The target is a DinB-like domain-containing protein from Bacteroidota.

Target sequence: MNIHSTIKTRENFIKLINDMTLDELNKIPEGFNNNIAWNFGHVIVTQQIICYKLSGQEMLVHDQLVEKYRKGTKPEAPISAKELEELKILSLSTLESFKNDLMAGSFTKYSEYTTSFGVTLKSIHEAVEFNGIHEGMHLGYAMALRKAVRA

Starting nanobody, numbered sequentially along its chain: QWQLVESGGGLVQAGGSLRLSCTASGFTLEKNIVGWYRQTAGNEREWVAFILTSGFTVYADSVKGRFTISRDNAKNTVYLQMNSLKPEDTAVYYCATLIFDDDGLLSLGYYWGQGTPVTVSS

Backbone model:
């Protein structure tokens, strides 16, 4: 298993974020239910849920972050510059650790889970494959949000 | 007026321990992101550990389980406890924090200490 494409997807997400202002990242354009900042936090916490938590492993993000960005949430308030920098740190550190944890064979069991996408995950291998698609989908959604956000 | 001062570096044998300190004056480390970085000759600085505003800690995999970052807000100080040291941990260690404008709306960049050298002999 390799996660090279997912690593590149996160790097591109950070690049998109770095080219935008904090106000733009917090804006919910007409016709949308969330913002770019939420989608960035969402890919970080979802990867931790489906790869770590469902494998019975301790997640590498704090519980407050998970509750803020998990499936079914939405932006409740604008995030600060400090929060954004924390998300960038976690975005990179979580994938670095995940790459090494995969190589170490740390994921030996899995709690079966059917995603809202209709894919049932039965192993870490299936979680890795789905996560790549899921993160790419949210980056694409963030690119649409960027187009919708006026400067 | 603003200073970050690292201390606690030195020469230590492999398997030994050191505790690095990073003390700020002129500004507060409380509720800030604080990190430790290290640099070997001819290489770019690499991150080692962060303590986030919530107190949550993150570590580079090369030091995970051996190093512990912590914060003492009363002393305006962040520590790096380094255990089970290896020759490849030899580096100059830097403390850094992100600086924000008065309202916390803009990141003004990283503010760095001067560094404290650590040598781990085999």
């Amino acid at each position: 298993m390799n996660i090279h494409s997912t690593i590149k997807t996160r790097e591109n997400f950070i690049k998109l974020i770095n080219d935008m202002t904090l106000d733009e990242l917090n804006k919910i354009p007409e016709g949308f239910n969330n913002n770019i900042a939420w989608n960035f936090g969402h890919v970080i916490v979802t990867q931790q849920i489906i790869c770590y938590k469902l494998s019975g492993q301790e997640m590498l993000v704090h519980d407050q972050l998970v509750e803020k960005y998990r499936k079914g949430t939405k932006p409740e308030a604008p995030i600060s510059a400090k929060e954004l920098e924390e998300l960038k740190i976690l975005s990179l550190s979580t994938l670095e650790s995940f790459k090494n944890d995969l190589m170490a064979g740390s994921f030996t069991k899995y709690s079966e889970y059917t995603t809202s996408f209709g894919v049932t995950l039965k192993s870490i291998h299936e979680a890795v494959e789905f996560n790549g698609i899921h993160e790419g989908m949210h980056l694409g959604y963030a690119m649409a949000l960027r187009k919708a956000v006026r400067a | 007026q603003w200073q970050l001062v690292e201390s606690g570096g030195g020469l230590v044998q492999a398997g030994g321990s050191l505790r690095l300190s990073c003390t700020a004056s002129g500004f507060t480390l409380e509720k800030n992101i604080v990190g430790w970085y290290r640099q070997t000759a001819g290489n770019e600085r690499e991150w080692v550990a962060f303590i986030l505003t919530s107190g949550f800690t993150v570590y580079a995999d090369s030091v995970k389980g051996r190093f512990t970052i912590s914060r003492d807000n009363a002393k305006n100080t962040v520590y790096l406890q380094m255990n089970s040291l290896k020759p490849e941990d030899t580096a100059v260690y830097y403390c850094a924090t992100l600086i924000f404008d008065d309202d916390g709306l803009l990141s003004l960049g990283y503010y760095w200490g001067q560094g404290t050298p650590v040598t781990v002999s085999s």

All structures and outcomes here were computed rather than measured, so every statement about binding is a prediction drawn from a modeled interface.

Trial 1 made the swap N32E in the binder's CDR1, and predicted affinity fell sharply. N32 had hydrogen-bonded to target K82. Glutamate would ordinarily suit a lysine partner, but the variant could not be placed reliably on the target, leaving no contacts to explain the fall. The starting sequence remained the working design.

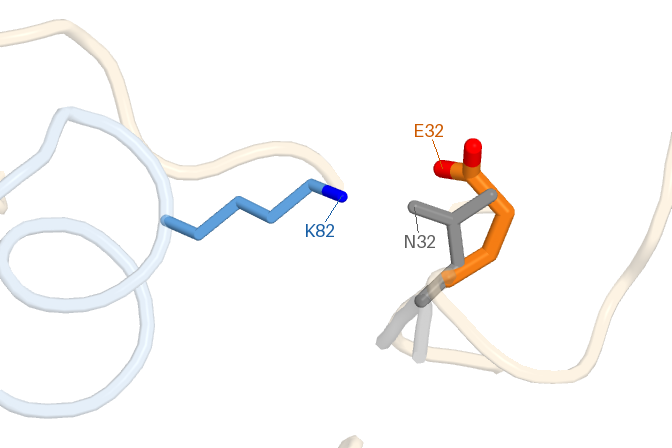
N32E beside target K82, overlaid on the earlier design's pose, with the old side chain gray, the new one orange and the target blue. In every panel, a dashed line is a polar contact in that particular model; the discussion ignores those that don't recur across predictions.

In trial 2, S107L in CDR3 raised predicted affinity. Serine had only grazed target A81, whereas leucine rested against target E85, which binder F100 now reached too. A glutamate has a hydrocarbon stretch beneath its charge, and covering it may have improved the fit along this helix. The swap was kept.

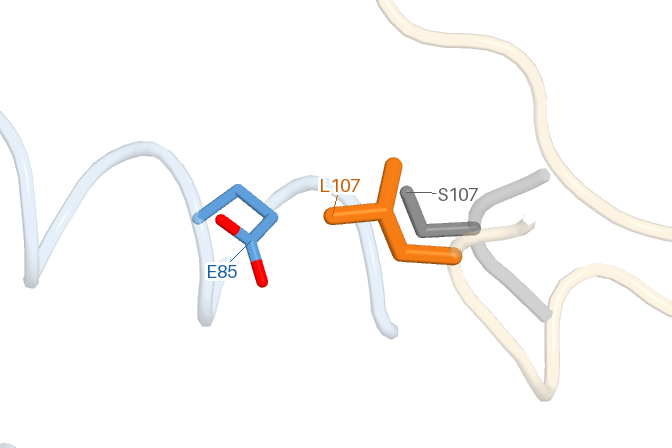
S107L with target E85.

Trial 3 tested F100L, also in CDR3, and predicted affinity fell. The ring had lain against target A81, K82 and E85, while leucine merely brushed A81 and K82. Some packing was gained elsewhere, but hydrogen bonds from binder N32 to target K82 and from binder G104 to target A81 disappeared. The broad ring probably helped seat these loops, and F100 stayed.

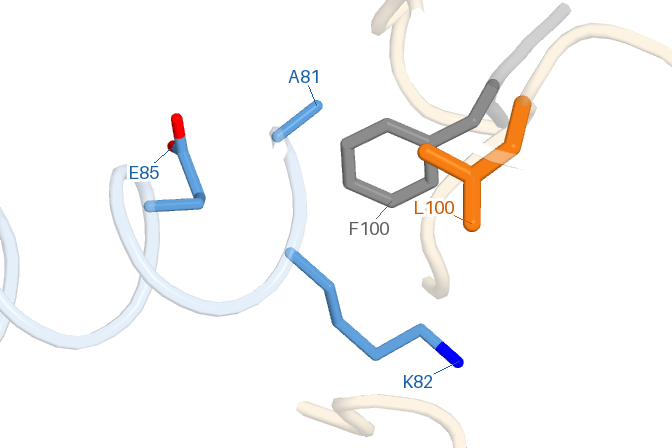
F100L with target A81, K82 and E85.

Trial 4 repeated N32E, now alongside L107, and predicted affinity rose. The hydrogen bond to target K82 became a salt bridge, and E32 joined the working design. Only S107L distinguished this variant from that of trial 1, so the added CDR3 packing may have steadied a pose that could accommodate glutamate. The same swap can have opposite effects in different backgrounds.

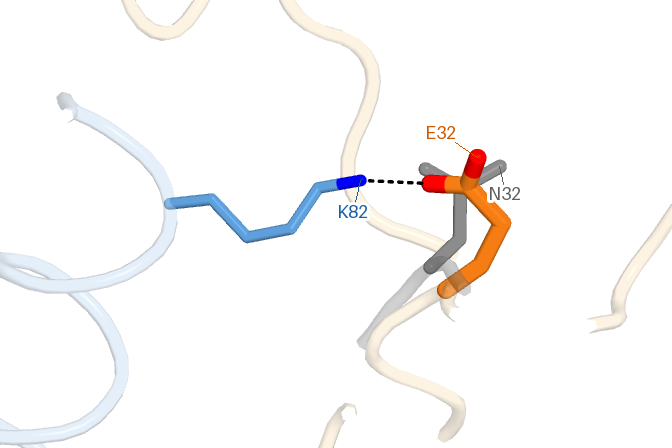
N32E with target K82.

With T53N in CDR2, trial 5 lowered predicted affinity. Threonine had packed against target K82 and E86 and hydrogen-bonded to E86 through both backbone and side chain. Asparagine preserved the K82 contact and the backbone bond but lost the rest. Though also polar, it apparently lacked the geometry of threonine's hydroxyl, and T53 was retained.

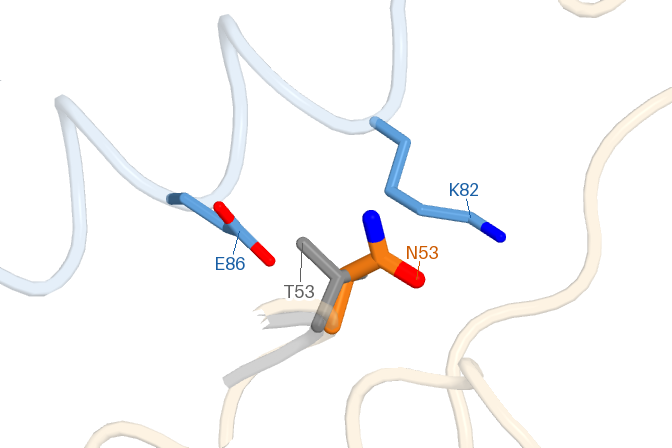
T53N with target K82 and E86.

Trial 6 introduced L98P in CDR3, and predicted affinity rose. Leucine had touched target E85, while proline made no lasting contact with the target. Around it, binder I33 and Y110 settled against E85, with Y110 adding a hydrogen bond. Binder F100 and L107 left E85, and binder F56 left target L90. Proline restricts the backbone, so the benefit plausibly came from reshaping the loop. P98 was carried forward.

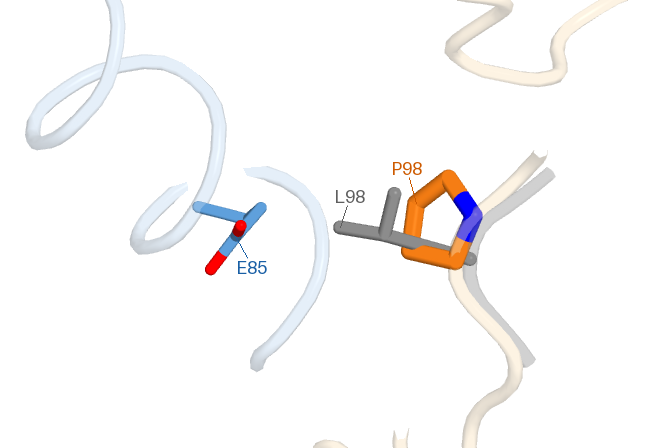
L98P with target E85.

The CDR2 swap F56L, in trial 7, brought a fall in predicted affinity. Phenylalanine had spanned L60, V61 and H62 in a target loop, but leucine reached only H62. Binder D61 also lost its hydrogen bond to target S97. New packing of binder L52 and V58 against target I89 and S93, respectively, apparently did not compensate, and the swap was dropped.

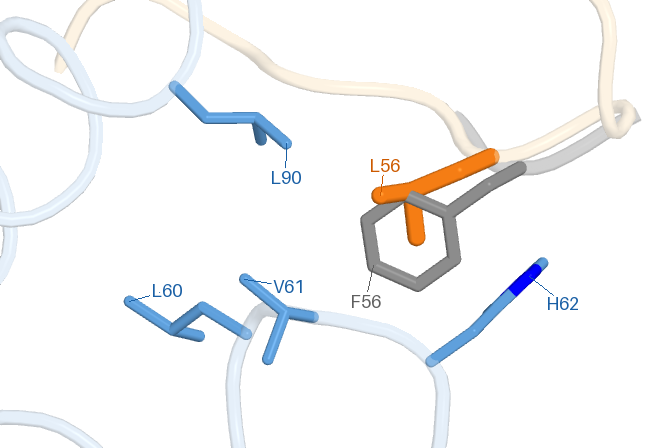
F56L with target L60, V61, H62 and L90.

Trial 8 tried E32A, and predicted affinity was essentially unchanged. Alanine gave up the salt bridge to target K82, and binder T53 stopped packing against target E86. The bridge therefore seemed dispensable in this background, a reason not to credit the rise in trial 4 to charge pairing alone. The working design kept E32.

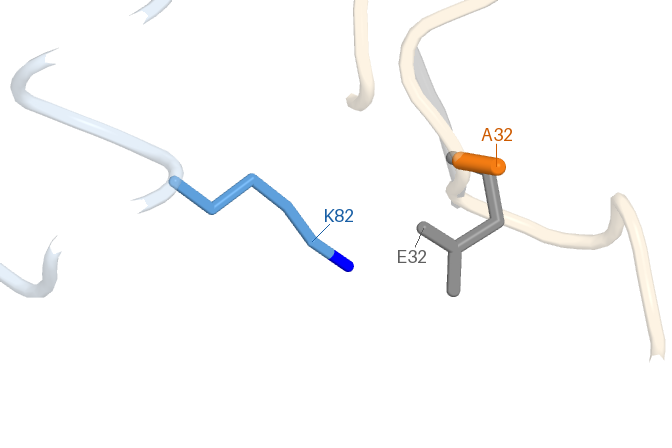
E32A with target K82.

In trial 9, K31D reversed a charge in CDR1 and left predicted affinity about level. Both residues hydrogen-bonded to target K82 through their own backbone, which probably explains why the side chain mattered so little. K31 remained.

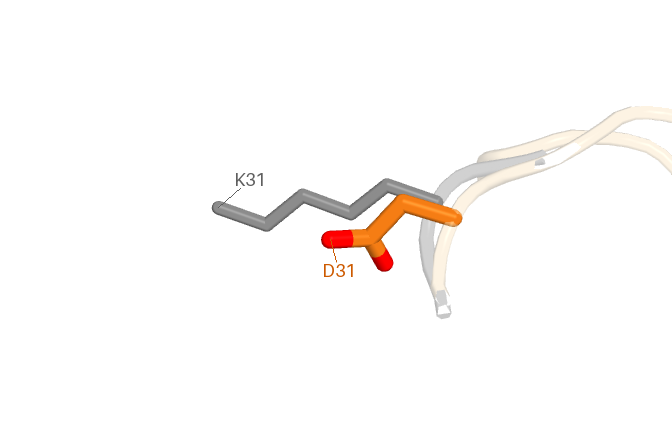
K31D, with no target residue near enough to be drawn.

Trial 10 made the swap F100R, and predicted affinity fell steeply. Phenylalanine had covered target A81 and K82, whereas the arginine variant yielded no trustworthy bound arrangement. Losing the ring and bringing a positive charge near that lysine were possible causes, though no new contacts could confirm either. The swap was discarded.

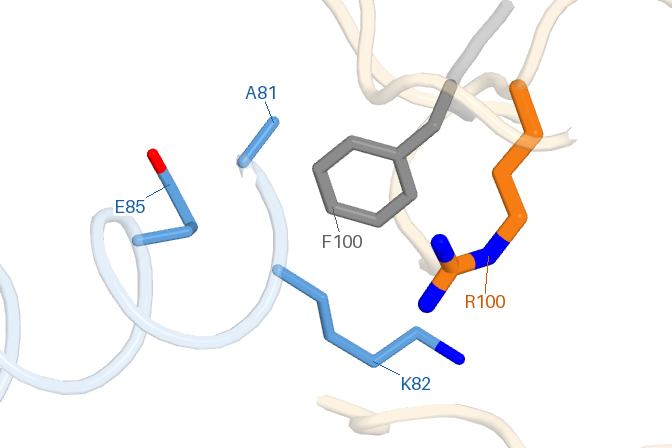
F100R overlaid on the earlier design's pose, with target A81, K82 and E85.

After I33M in CDR1, trial 11 showed a large fall in predicted affinity. Isoleucine had nestled against target K82, E85 and E86. Methionine exchanged K82 for I89 farther along the helix, and binder D61 came close to the like-charged target D101. The longer, more flexible chain may have shifted the fit, and I33 stayed.

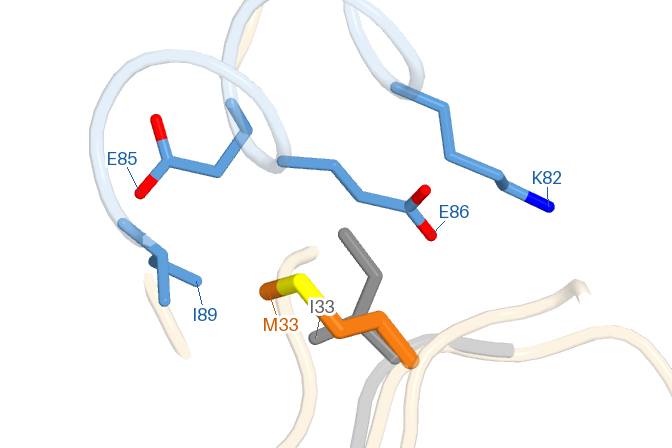
I33M with target K82, E85, E86 and I89.

Trial 12 tested L52I in CDR2, which lowered predicted affinity greatly. Leucine had touched target E86 and L90, but isoleucine held only E86, and the neighboring binder T53 lost its packing against target K82 and E86. Moving the branch nearer the backbone seemed enough to disturb both positions, even at identical size. L52 was kept.

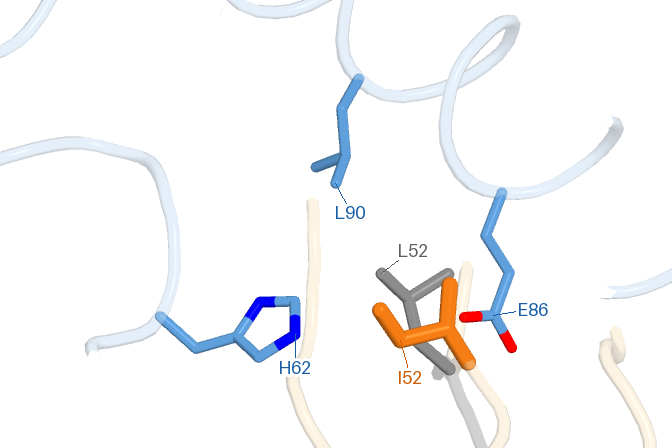
L52I with target H62, E86 and L90.

In trial 13, F56R sent predicted affinity far down. Arginine still lay along target L60 and V61 but missed H62. Despite some new packing elsewhere, the hydrogen bond from binder D61 to target S97 was lost again. A flexible, charged chain appeared to be a poor substitute for the ring, and it was not adopted.

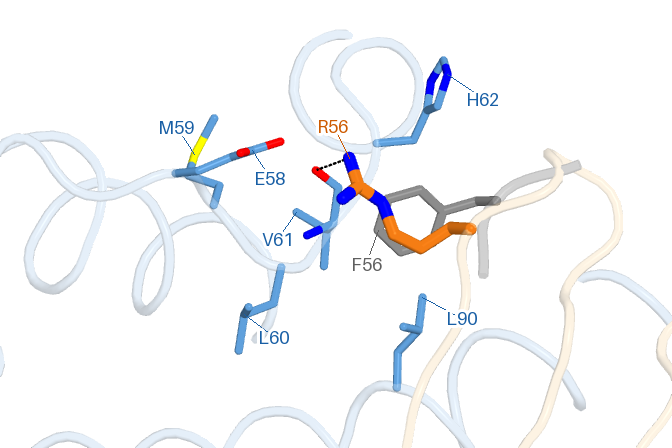
F56R with target E58, M59, L60, V61, H62 and L90.

Trial 14 tried F56N, and predicted affinity fell a long way. Asparagine touched target V61 and H62 and gained a hydrogen bond to the H62 backbone, but it lost L60, and binder D61 again released target S97. Every replacement at this position left part of the target loop uncovered, suggesting that the ring's breadth mattered more than an added polar bond. F56 stayed.

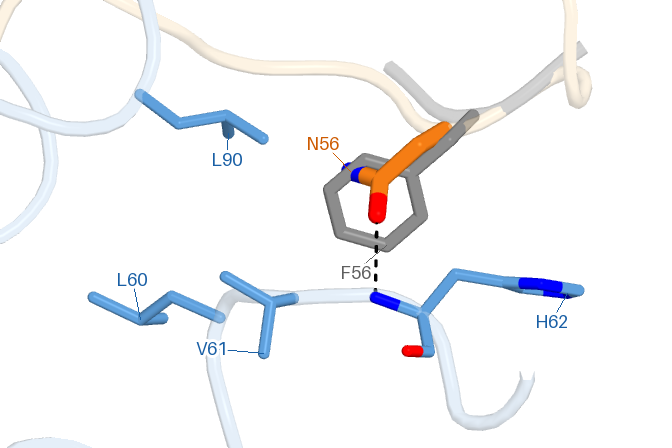
F56N with target L60, V61, H62 and L90.

The CDR3 swap L106P, in trial 15, cut predicted affinity sharply. Leucine had scarcely met target A81, while proline packed against target L84 and binder F100 regained target E85. However, the backbone hydrogen bond between binder G104 and target A81 vanished, as did the contact of binder L105 with target L22. Proline here probably bent the loop away from useful contacts, and it was rejected.

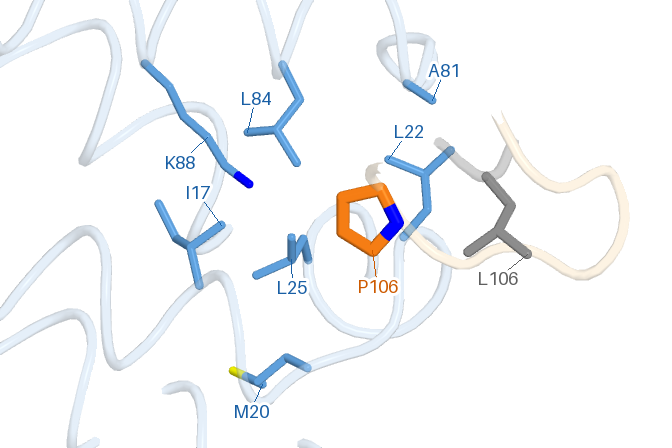
L106P, with the old binder overlaid on the new pose, among target residues including L22, A81 and L84.

Trial 16 made the swap I33G, and the fall in predicted affinity was large. Where isoleucine had fitted against target K82, E85 and E86, glycine only skimmed E86. Removing the side chain likely left a gap and loosened the backbone. The working design was unchanged.

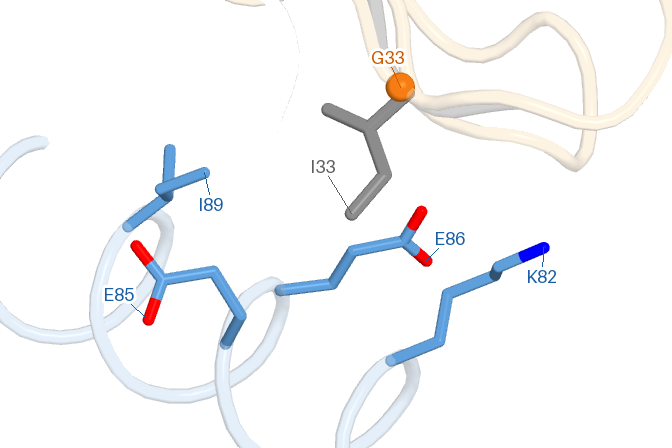
I33G with target K82, E85, E86 and I89.

In trial 17, I33F lowered predicted affinity steeply and was set aside. The ring lay against target E86 and I89, giving up K82 and E85, and binder K31 lost its backbone hydrogen bond to target K82. Taken with methionine and glycine, this suggested a site that needed filling by a side chain of isoleucine's compact shape.

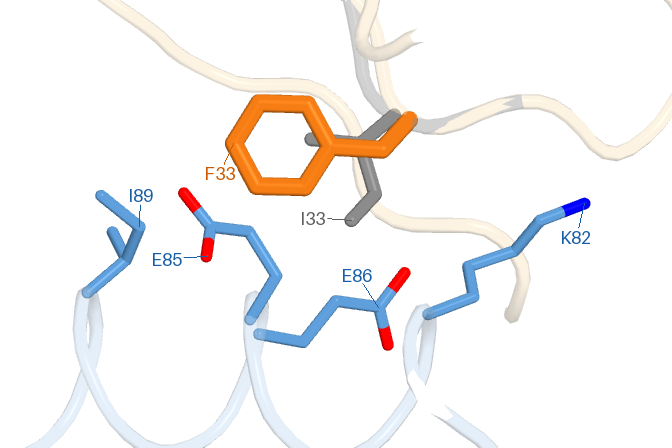
I33F with target K82, E85, E86 and I89.

The best design overall was the variant from trial 6, carrying N32E+L98P+S107L. Its predicted affinity was far above that of the start, and its interface was modeled with confidence.

Final sequence: QWQLVESGGGLVQAGGSLRLSCTASGFTLEKEIVGWYRQTAGNEREWVAFILTSGFTVYADSVKGRFTISRDNAKNTVYLQMNSLKPEDTAVYYCATPIFDDDGLLLLGYYWGQGTPVTVSS

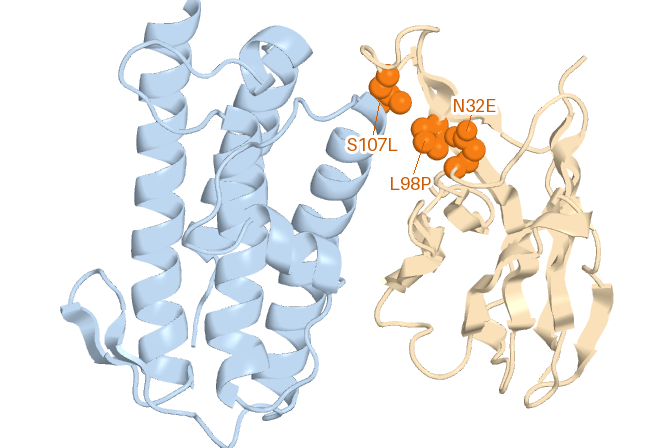
The whole final complex, with the target pale blue, the binder pale orange and the side chains that differ from the start as orange spheres.

For this target, the predictions favor a binder that closely fits the helix from A81 to L90 while covering the loop from L60 to H62. On the binder, that means a compact, branched isoleucine at 33, leucine at 52, threonine at 53 for hydrogen bonding to target E86, and aromatic rings at 56 and 100. Binder W47, F50, D61 and K64 extend the modeled interface across target I89, S93, S97 and N100, although they were never varied.

In CDR3, the predictions favor proline at 98 and leucine at 107, in a loop that lets binder G104, L105 and Y110 reach target A81, L22 and E85, respectively. Charge seems less decisive in CDR1, where lysine or aspartate at 31 and glutamate or alanine at 32 fared about equally. The predictions argue against resizing residue 33, moving the branch at 52, placing asparagine at 53 or proline at 106, and trading either ring for a smaller or charged side chain.